Side-chain swaps in a minibinder against a DUF4404 family protein

The target is a DUF4404 family protein from a Planctomycetaceae bacterium.

Target sequence: MDTNELNDTLASLHEELTHGQELDEESRERLRVLLDDIRVALDGDPAERESPSSKDGSLGDRLQSAVVEFEAAHPHTSQLIGRIADGLSNMGI

Starting binder sequence: SMERRVERSAEEFRRRVRAEFPGASEEVVEAVTAIFRHAFRSYLNTGNLDQALKRISFVAKYYGLSVDTVRRIFLEAIN

Predicted starting complex, target first:
Amino acid sequence: MDTNELNDTLASLHEELTHGQELDEESRERLRVLLDDIRVALDGDPAERESPSSKDGSLGDRLQSAVVEFEAAHPHTSQLIGRIADGLSNMGI
Amino acid sequence: SMERRVERSAEEFRRRVRAEFPGASEEVVEAVTAIFRHAFRSYLNTGNLDQALKRISFVAKYYGLSVDTVRRIFLEAIN
Repeated sequence: MDTNELNDTLASLHEELTHGQELDEESRERLRVLLDDIRVALDGDPAERESPSSKDGSLGDRLQSAVVEFEAAHPHTSQLIGRIADGLSNMGI
Repeated sequence: SMERRVERSAEEFRRRVRAEFPGASEEVVEAVTAIFRHAFRSYLNTGNLDQALKRISFVAKYYGLSVDTVRRIFLEAIN
């Protein structure tokens, strides 16, 4: 996945958040947090990041958890999250 | 088509999960199978087996299933 495909997938996920007729408020808030964290990761210099808690888990782990948790009720959203997780993994994030 | 291949392999995966984890509820079996479809579809699109195995490993841990067993079943089902 190249940067353009990653950005297209992120736009699709943002569209799901904005028009989330099928998303409950908890799922919507969780997606909002994930999208913000993804944007920070893509925009920032990973070497200069704050010293996060060692117990937070990587963004990659949080995305994998979200894929599993979203799959039952929101399979399209889960698929988008999974594609993003794959793309970030390829970038070393 | 790719979706037909994914569904055929998902049926084999489900069968093997039931055989290896006879105590697992139908809900757990169906949830792990759904993630199998996701992981296999991603593998067919990207060629990255390691990423697919990581995803299937995570769902195994999520439901308290043997990671090694679920990984083996995944590899058998995609042949």

All structures here are models, and every statement about binding is a prediction drawn from them, not a measurement.

1. Swapping Y62→F + A77→V in the starting binder was predicted to improve binding. On binder helix 3, F62 lay against target V68 and E69 just as the tyrosine had, while position 77, on helix 4, made no lasting target contact before or after. The contacts did not explain the gain, and neither swap could be credited alone. Both were carried forward.

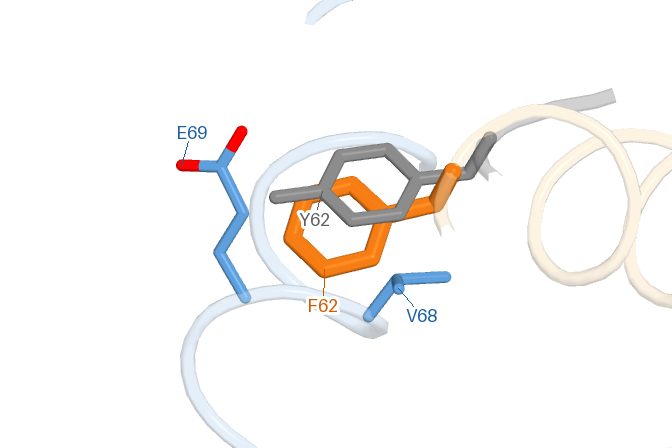
Y62→F beside target V68 and E69, with the old side chain in gray, the new one in orange and target residues in blue. Each close-up shows one of several predicted models, with close polar atoms joined by dashes; the text follows the consensus of the predictions, so the two can differ.

2. With R41→T + V59→W, predicted binding was much weaker, and the pair was dropped. Binder R41, on helix 2, had only grazed target Q79, while V59, on helix 3, had rested against target V68. The model could not place the new design reliably. Tryptophan may have been too bulky for a valine's space, though the loss of the arginine could also have mattered.

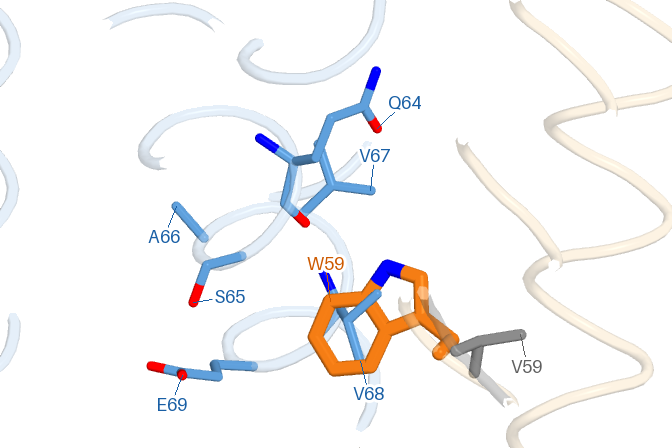
V59→W, laid onto the earlier design's pose, with target residues Q64 through E69.

3. The swap H38→Y made the design far less likely to bind, by the model. From binder helix 2, the histidine had hydrogen-bonded to target E71 and leaned on Q79. With tyrosine, no dependable binding arrangement emerged, perhaps because the longer ring could not fit and keep that bond. Histidine stayed.

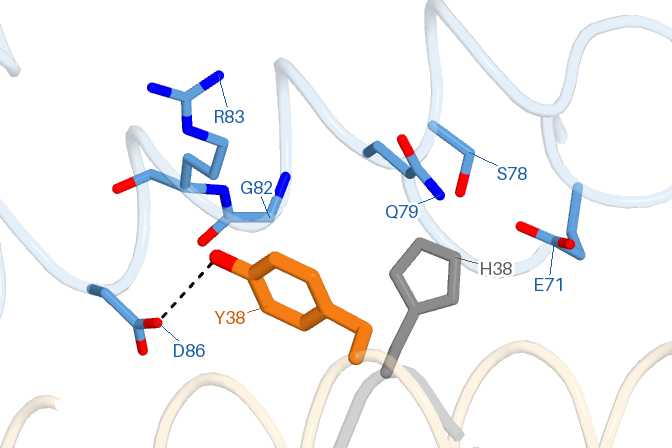
H38→Y among target E71, S78, Q79, G82, R83 and D86.

4. F58→H was predicted to strengthen binding. The phenylalanine, on binder helix 3, had pressed against target Q64 and S65. Histidine kept the Q64 contact, reached D61 and formed a hydrogen bond to S65. A ring with polar nitrogens probably suited this polar patch better than a purely hydrophobic one. This became the best design so far.

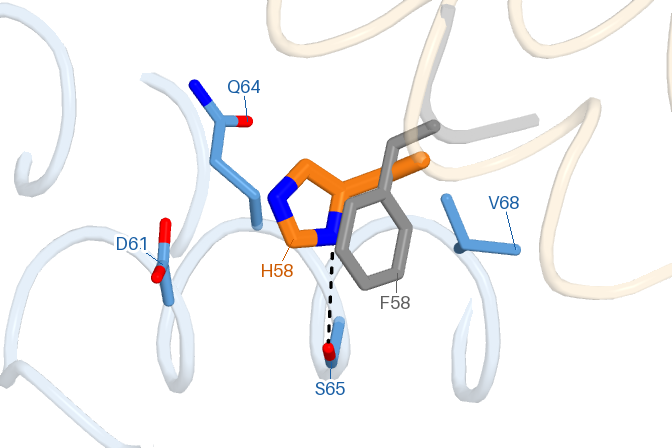
F58→H with target D61, Q64, S65 and V68.

5. Together, I35→A + Q51→R were predicted to impair binding severely. Binder I35, on helix 2, had nestled against target V67, V68 and E71. Binder Q51, on helix 3, had hydrogen-bonded to target D86, S89 and the backbone of A85. The new complex was too uncertain to interpret. A smaller hydrophobic side chain, a longer charged one, or both could have been responsible, and neither was kept.

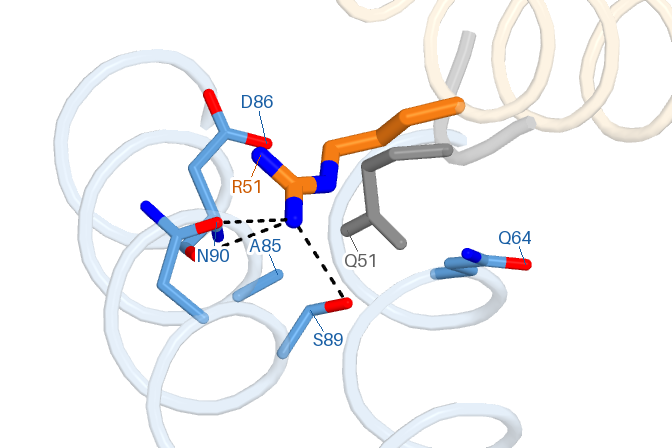
Q51→R near target Q64, A85, D86, S89 and N90.

6. I35→N left predicted binding far weaker, and the model found no convincing fit. Asparagine is close to isoleucine in size, but it would put a polar amide against target V67 and V68, whose side chains cannot form hydrogen bonds. This suggested that binder position 35 needed hydrophobic character, and isoleucine was retained.

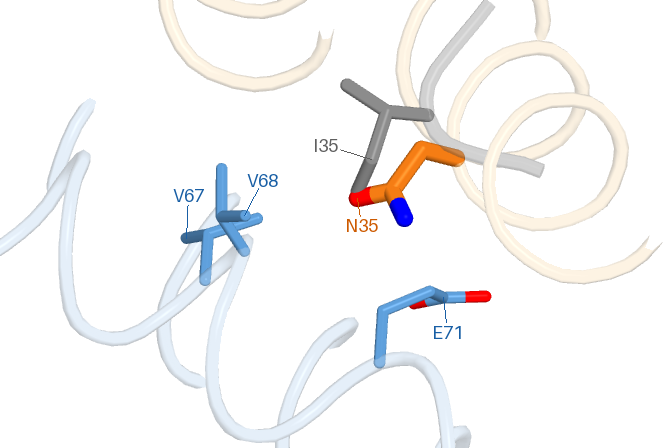
I35→N facing target V67, V68 and E71.

7. Q51→H was predicted to diminish binding sharply and was set aside. The binder's glutamine had linked target A85, D86 and S89, whereas the histidine design had no trustworthy placement. Histidine can also donate and accept hydrogen bonds, but its shorter, stiffer side chain probably could not reach the same partners.

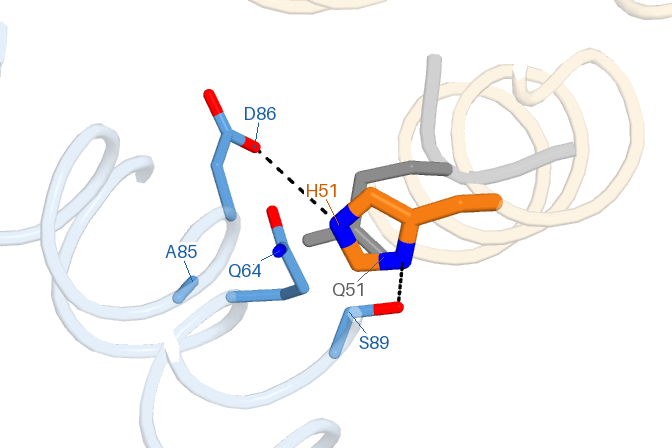
Q51→H with target Q64, A85, D86 and S89.

8. The swap H38→Q was predicted to boost binding greatly. Binder H38 had touched target E71, S78 and Q79 but hydrogen-bonded only to E71. Glutamine gave up the close packing and hydrogen-bonded to both E71 and S78. A slim, flexible amide seemed to bridge these groups better than either histidine or tyrosine. This design, carrying Q38, H58, F62 and V77, became the best so far.

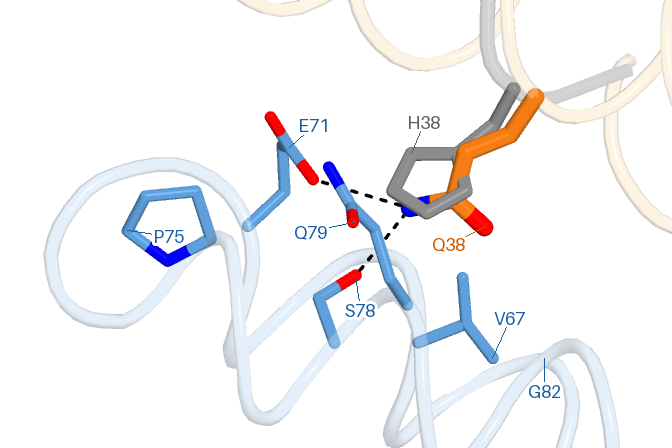
H38→Q among target V67, E71, P75, S78, Q79 and G82.

9. With F62→Y, which restored the binder's original residue, predicted binding was essentially unchanged. Both rings lay against target V68 and E69, so the hydroxyl appeared to matter little. That hinted that A77→V had contributed in design 1, although it was never tried alone and the binder had since changed. F62 remained.

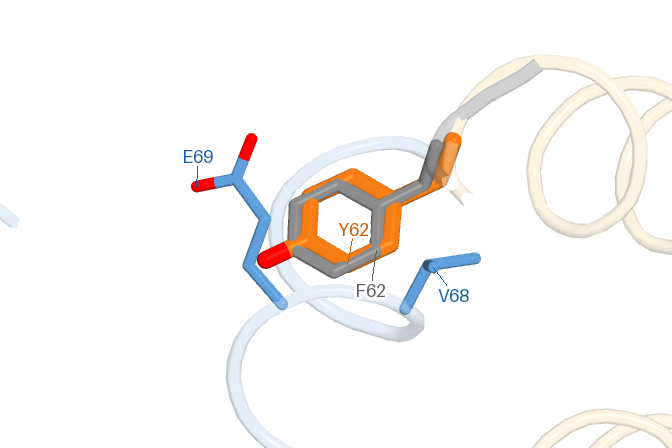
F62→Y beside target V68 and E69.

10. F62→M was predicted to weaken binding markedly. The binder shifted on the target, and M62 met target D61 and Q64 instead of V68 and E69. Binder R37 gained a salt bridge to target E71, among other new contacts, but binder I35 lost touch with E71, and the hydrogen bonds from binder Q38 to E71 and from S42 to target D86 disappeared. A flat ring at position 62 apparently held the helices in register as flexible methionine could not, so phenylalanine stayed.

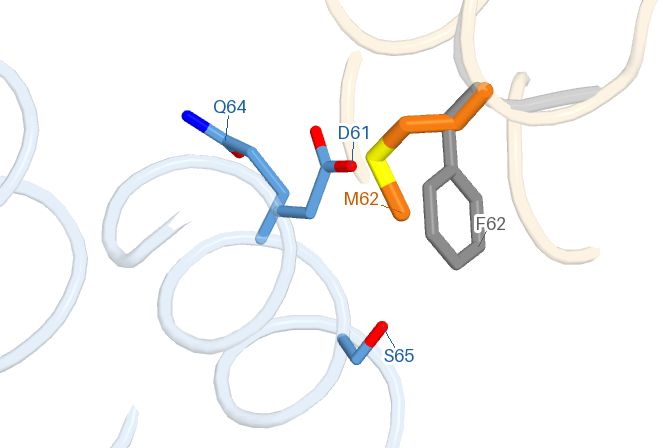
F62→M, with the old binder laid onto the new pose, near target D61, Q64 and S65.

11. By the model, H58→M made the design less likely to bind. The histidine had been hydrogen-bonding to target D61 and S65, while methionine offered only packing against Q64, S65 and V68. Binder K54 picked up a salt bridge to target D61, and binder Q51 lost its bond to target S89. As with phenylalanine, a nonpolar side chain seemed a poorer match for this patch, and H58 was kept.

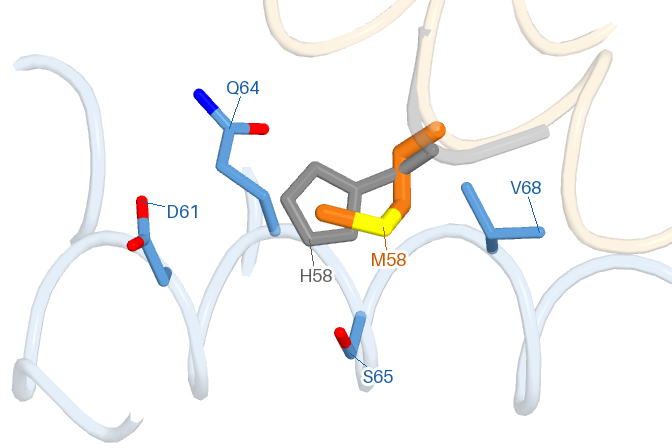
H58→M with target D61, Q64, S65 and V68.

12. Predicted binding was much weaker after Q51→K, which was discarded. Lysine hydrogen-bonded to target S89 and N90, but the bonds to Q64, A85 and D86 were gone. Binder I35, R55 and H58 also lost packing against target V67, Q64 and D61, respectively. Despite the acidic D86 nearby, a positive charge evidently could not replace the hydrogen-bonding geometry of glutamine.

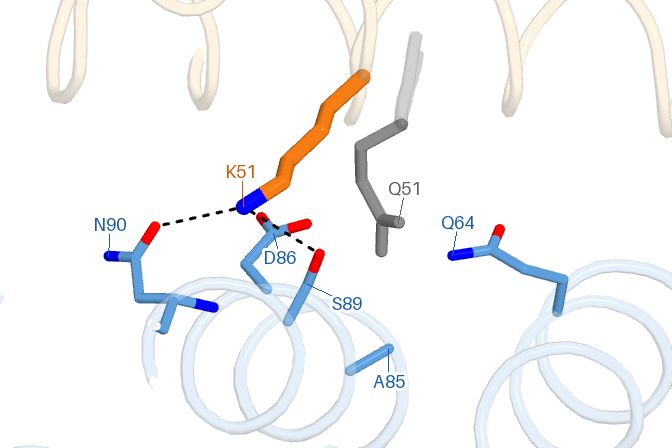
Q51→K near target Q64, A85, D86, S89 and N90.

13. V59→K was predicted to impair binding heavily and was not adopted. The binder's valine had made a hydrophobic contact with target V68, and with lysine the model settled on no clear arrangement. Tucking a long, charged side chain against V68 would probably strip it of water without giving it a partner.

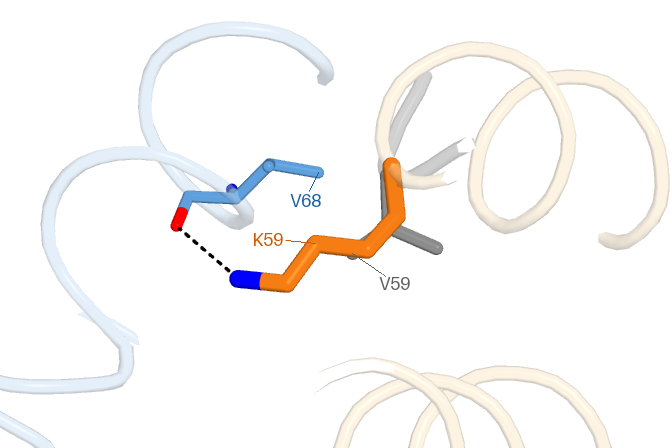
V59→K opposite target V68.

14. With V59→E, the design was far less likely to bind, by the model, and its position on the target was uncertain. Since both charges had now fared badly opposite target V68, the sign of the charge was probably not the issue. A compact hydrophobic residue at binder position 59 fitted these results and the tryptophan pairing in design 2. Valine stayed.

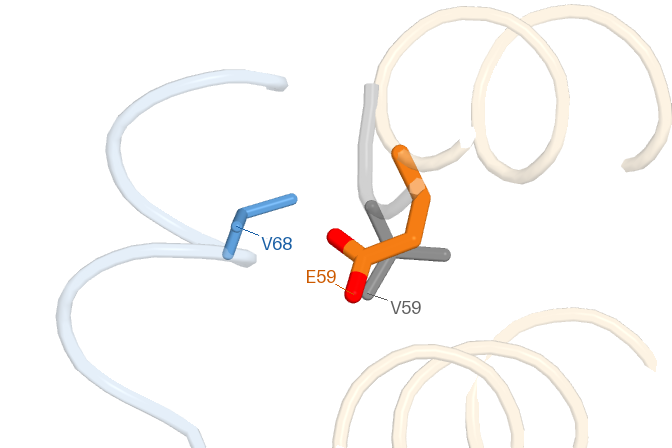
V59→E opposite target V68.

15. K54→E + F62→Y was predicted to diminish binding, and neither swap was kept. On binder helix 3, K54 had brushed target S54 and Q64, and E54 brushed only Q64. Binder Y62 kept the ring's contacts and added a hydrogen bond to target E69, while binder Q51 traded its bonds to target Q64, A85 and the D86 side chain for bonds to N90 and the D86 backbone. Because F62→Y alone had been neutral, K54→E was the likelier cause, possibly through repulsion from the acidic target surface.

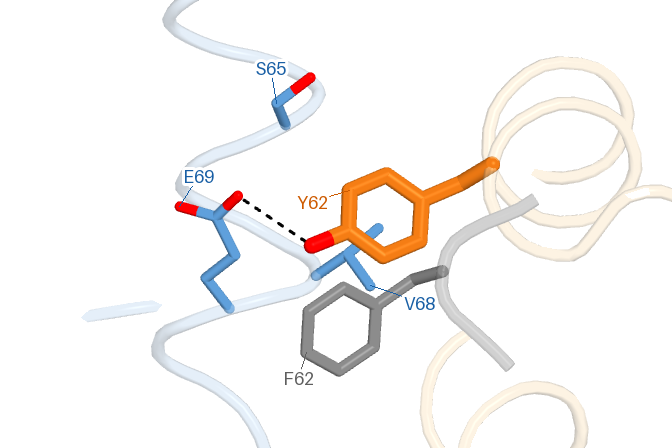
F62→Y with target S65, V68 and E69.

16. The swap N48→Y was predicted to weaken binding. From the binder loop before helix 3, asparagine had hydrogen-bonded to target S89. Tyrosine instead touched and hydrogen-bonded to target N90, and binder Q51 lost its bonds to target Q64 and D86. The larger side chain seemed to disturb the neighboring network, so N48 was retained.

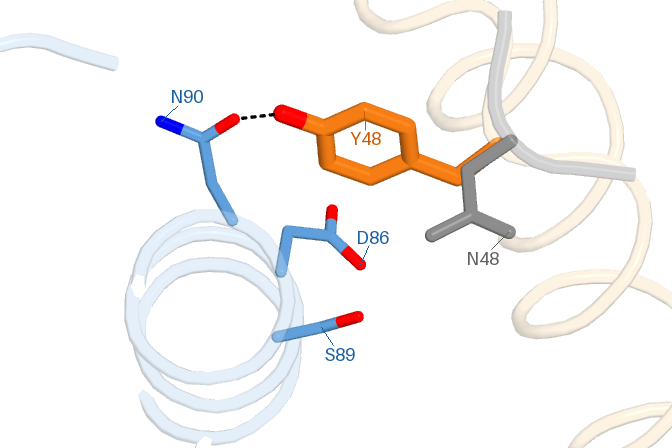
N48→Y near target D86, S89 and N90.

Design 8 was the best overall. It carried H38→Q + F58→H + Y62→F + A77→V, and its predicted binding was far stronger than that of the starting binder, with a confidently modeled interface.

Final binder sequence: SMERRVERSAEEFRRRVRAEFPGASEEVVEAVTAIFRQAFRSYLNTGNLDQALKRISHVAKFYGLSVDTVRRIFLEVIN

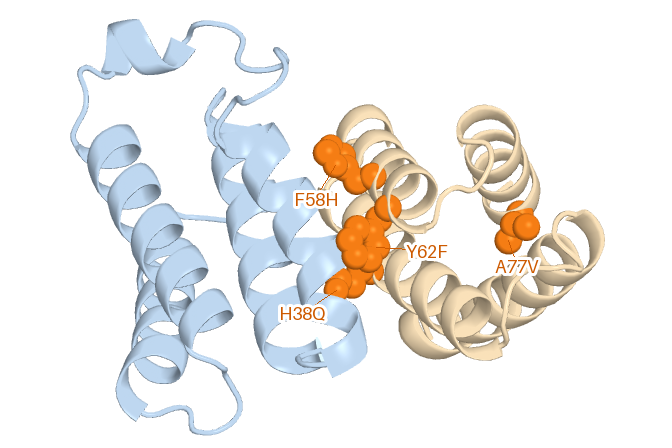
The whole final complex, with the target in pale blue, the binder in pale orange and the side chains that differ from the start as orange spheres.

For this target, the predictions favored a hydrophobic center surrounded by well-placed hydrogen bonds. Around target V68, they favored isoleucine at binder position 35, valine at 59 and an aromatic ring, phenylalanine or tyrosine, at 62. On the polar surfaces, they favored binder Q38 bridging target E71 and S78, H58 bonding to target D61 and S65, N48 bonding to target S89, and Q51 linking target Q64, A85, D86 and S89. Binder A34, beside target E71, and S42 and R55, both bonded to target D86, also carried the interface but were never varied.

The predictions argued against a polar residue at binder position 35, either charge at 59, methionine at 62, nonpolar side chains at 58, tyrosine at 38 or 48, histidine or lysine at 51 and, less certainly, glutamate at 54. New contacts tended not to pay off when they came at the cost of the hydrogen bonds that Q38 and Q51 already made.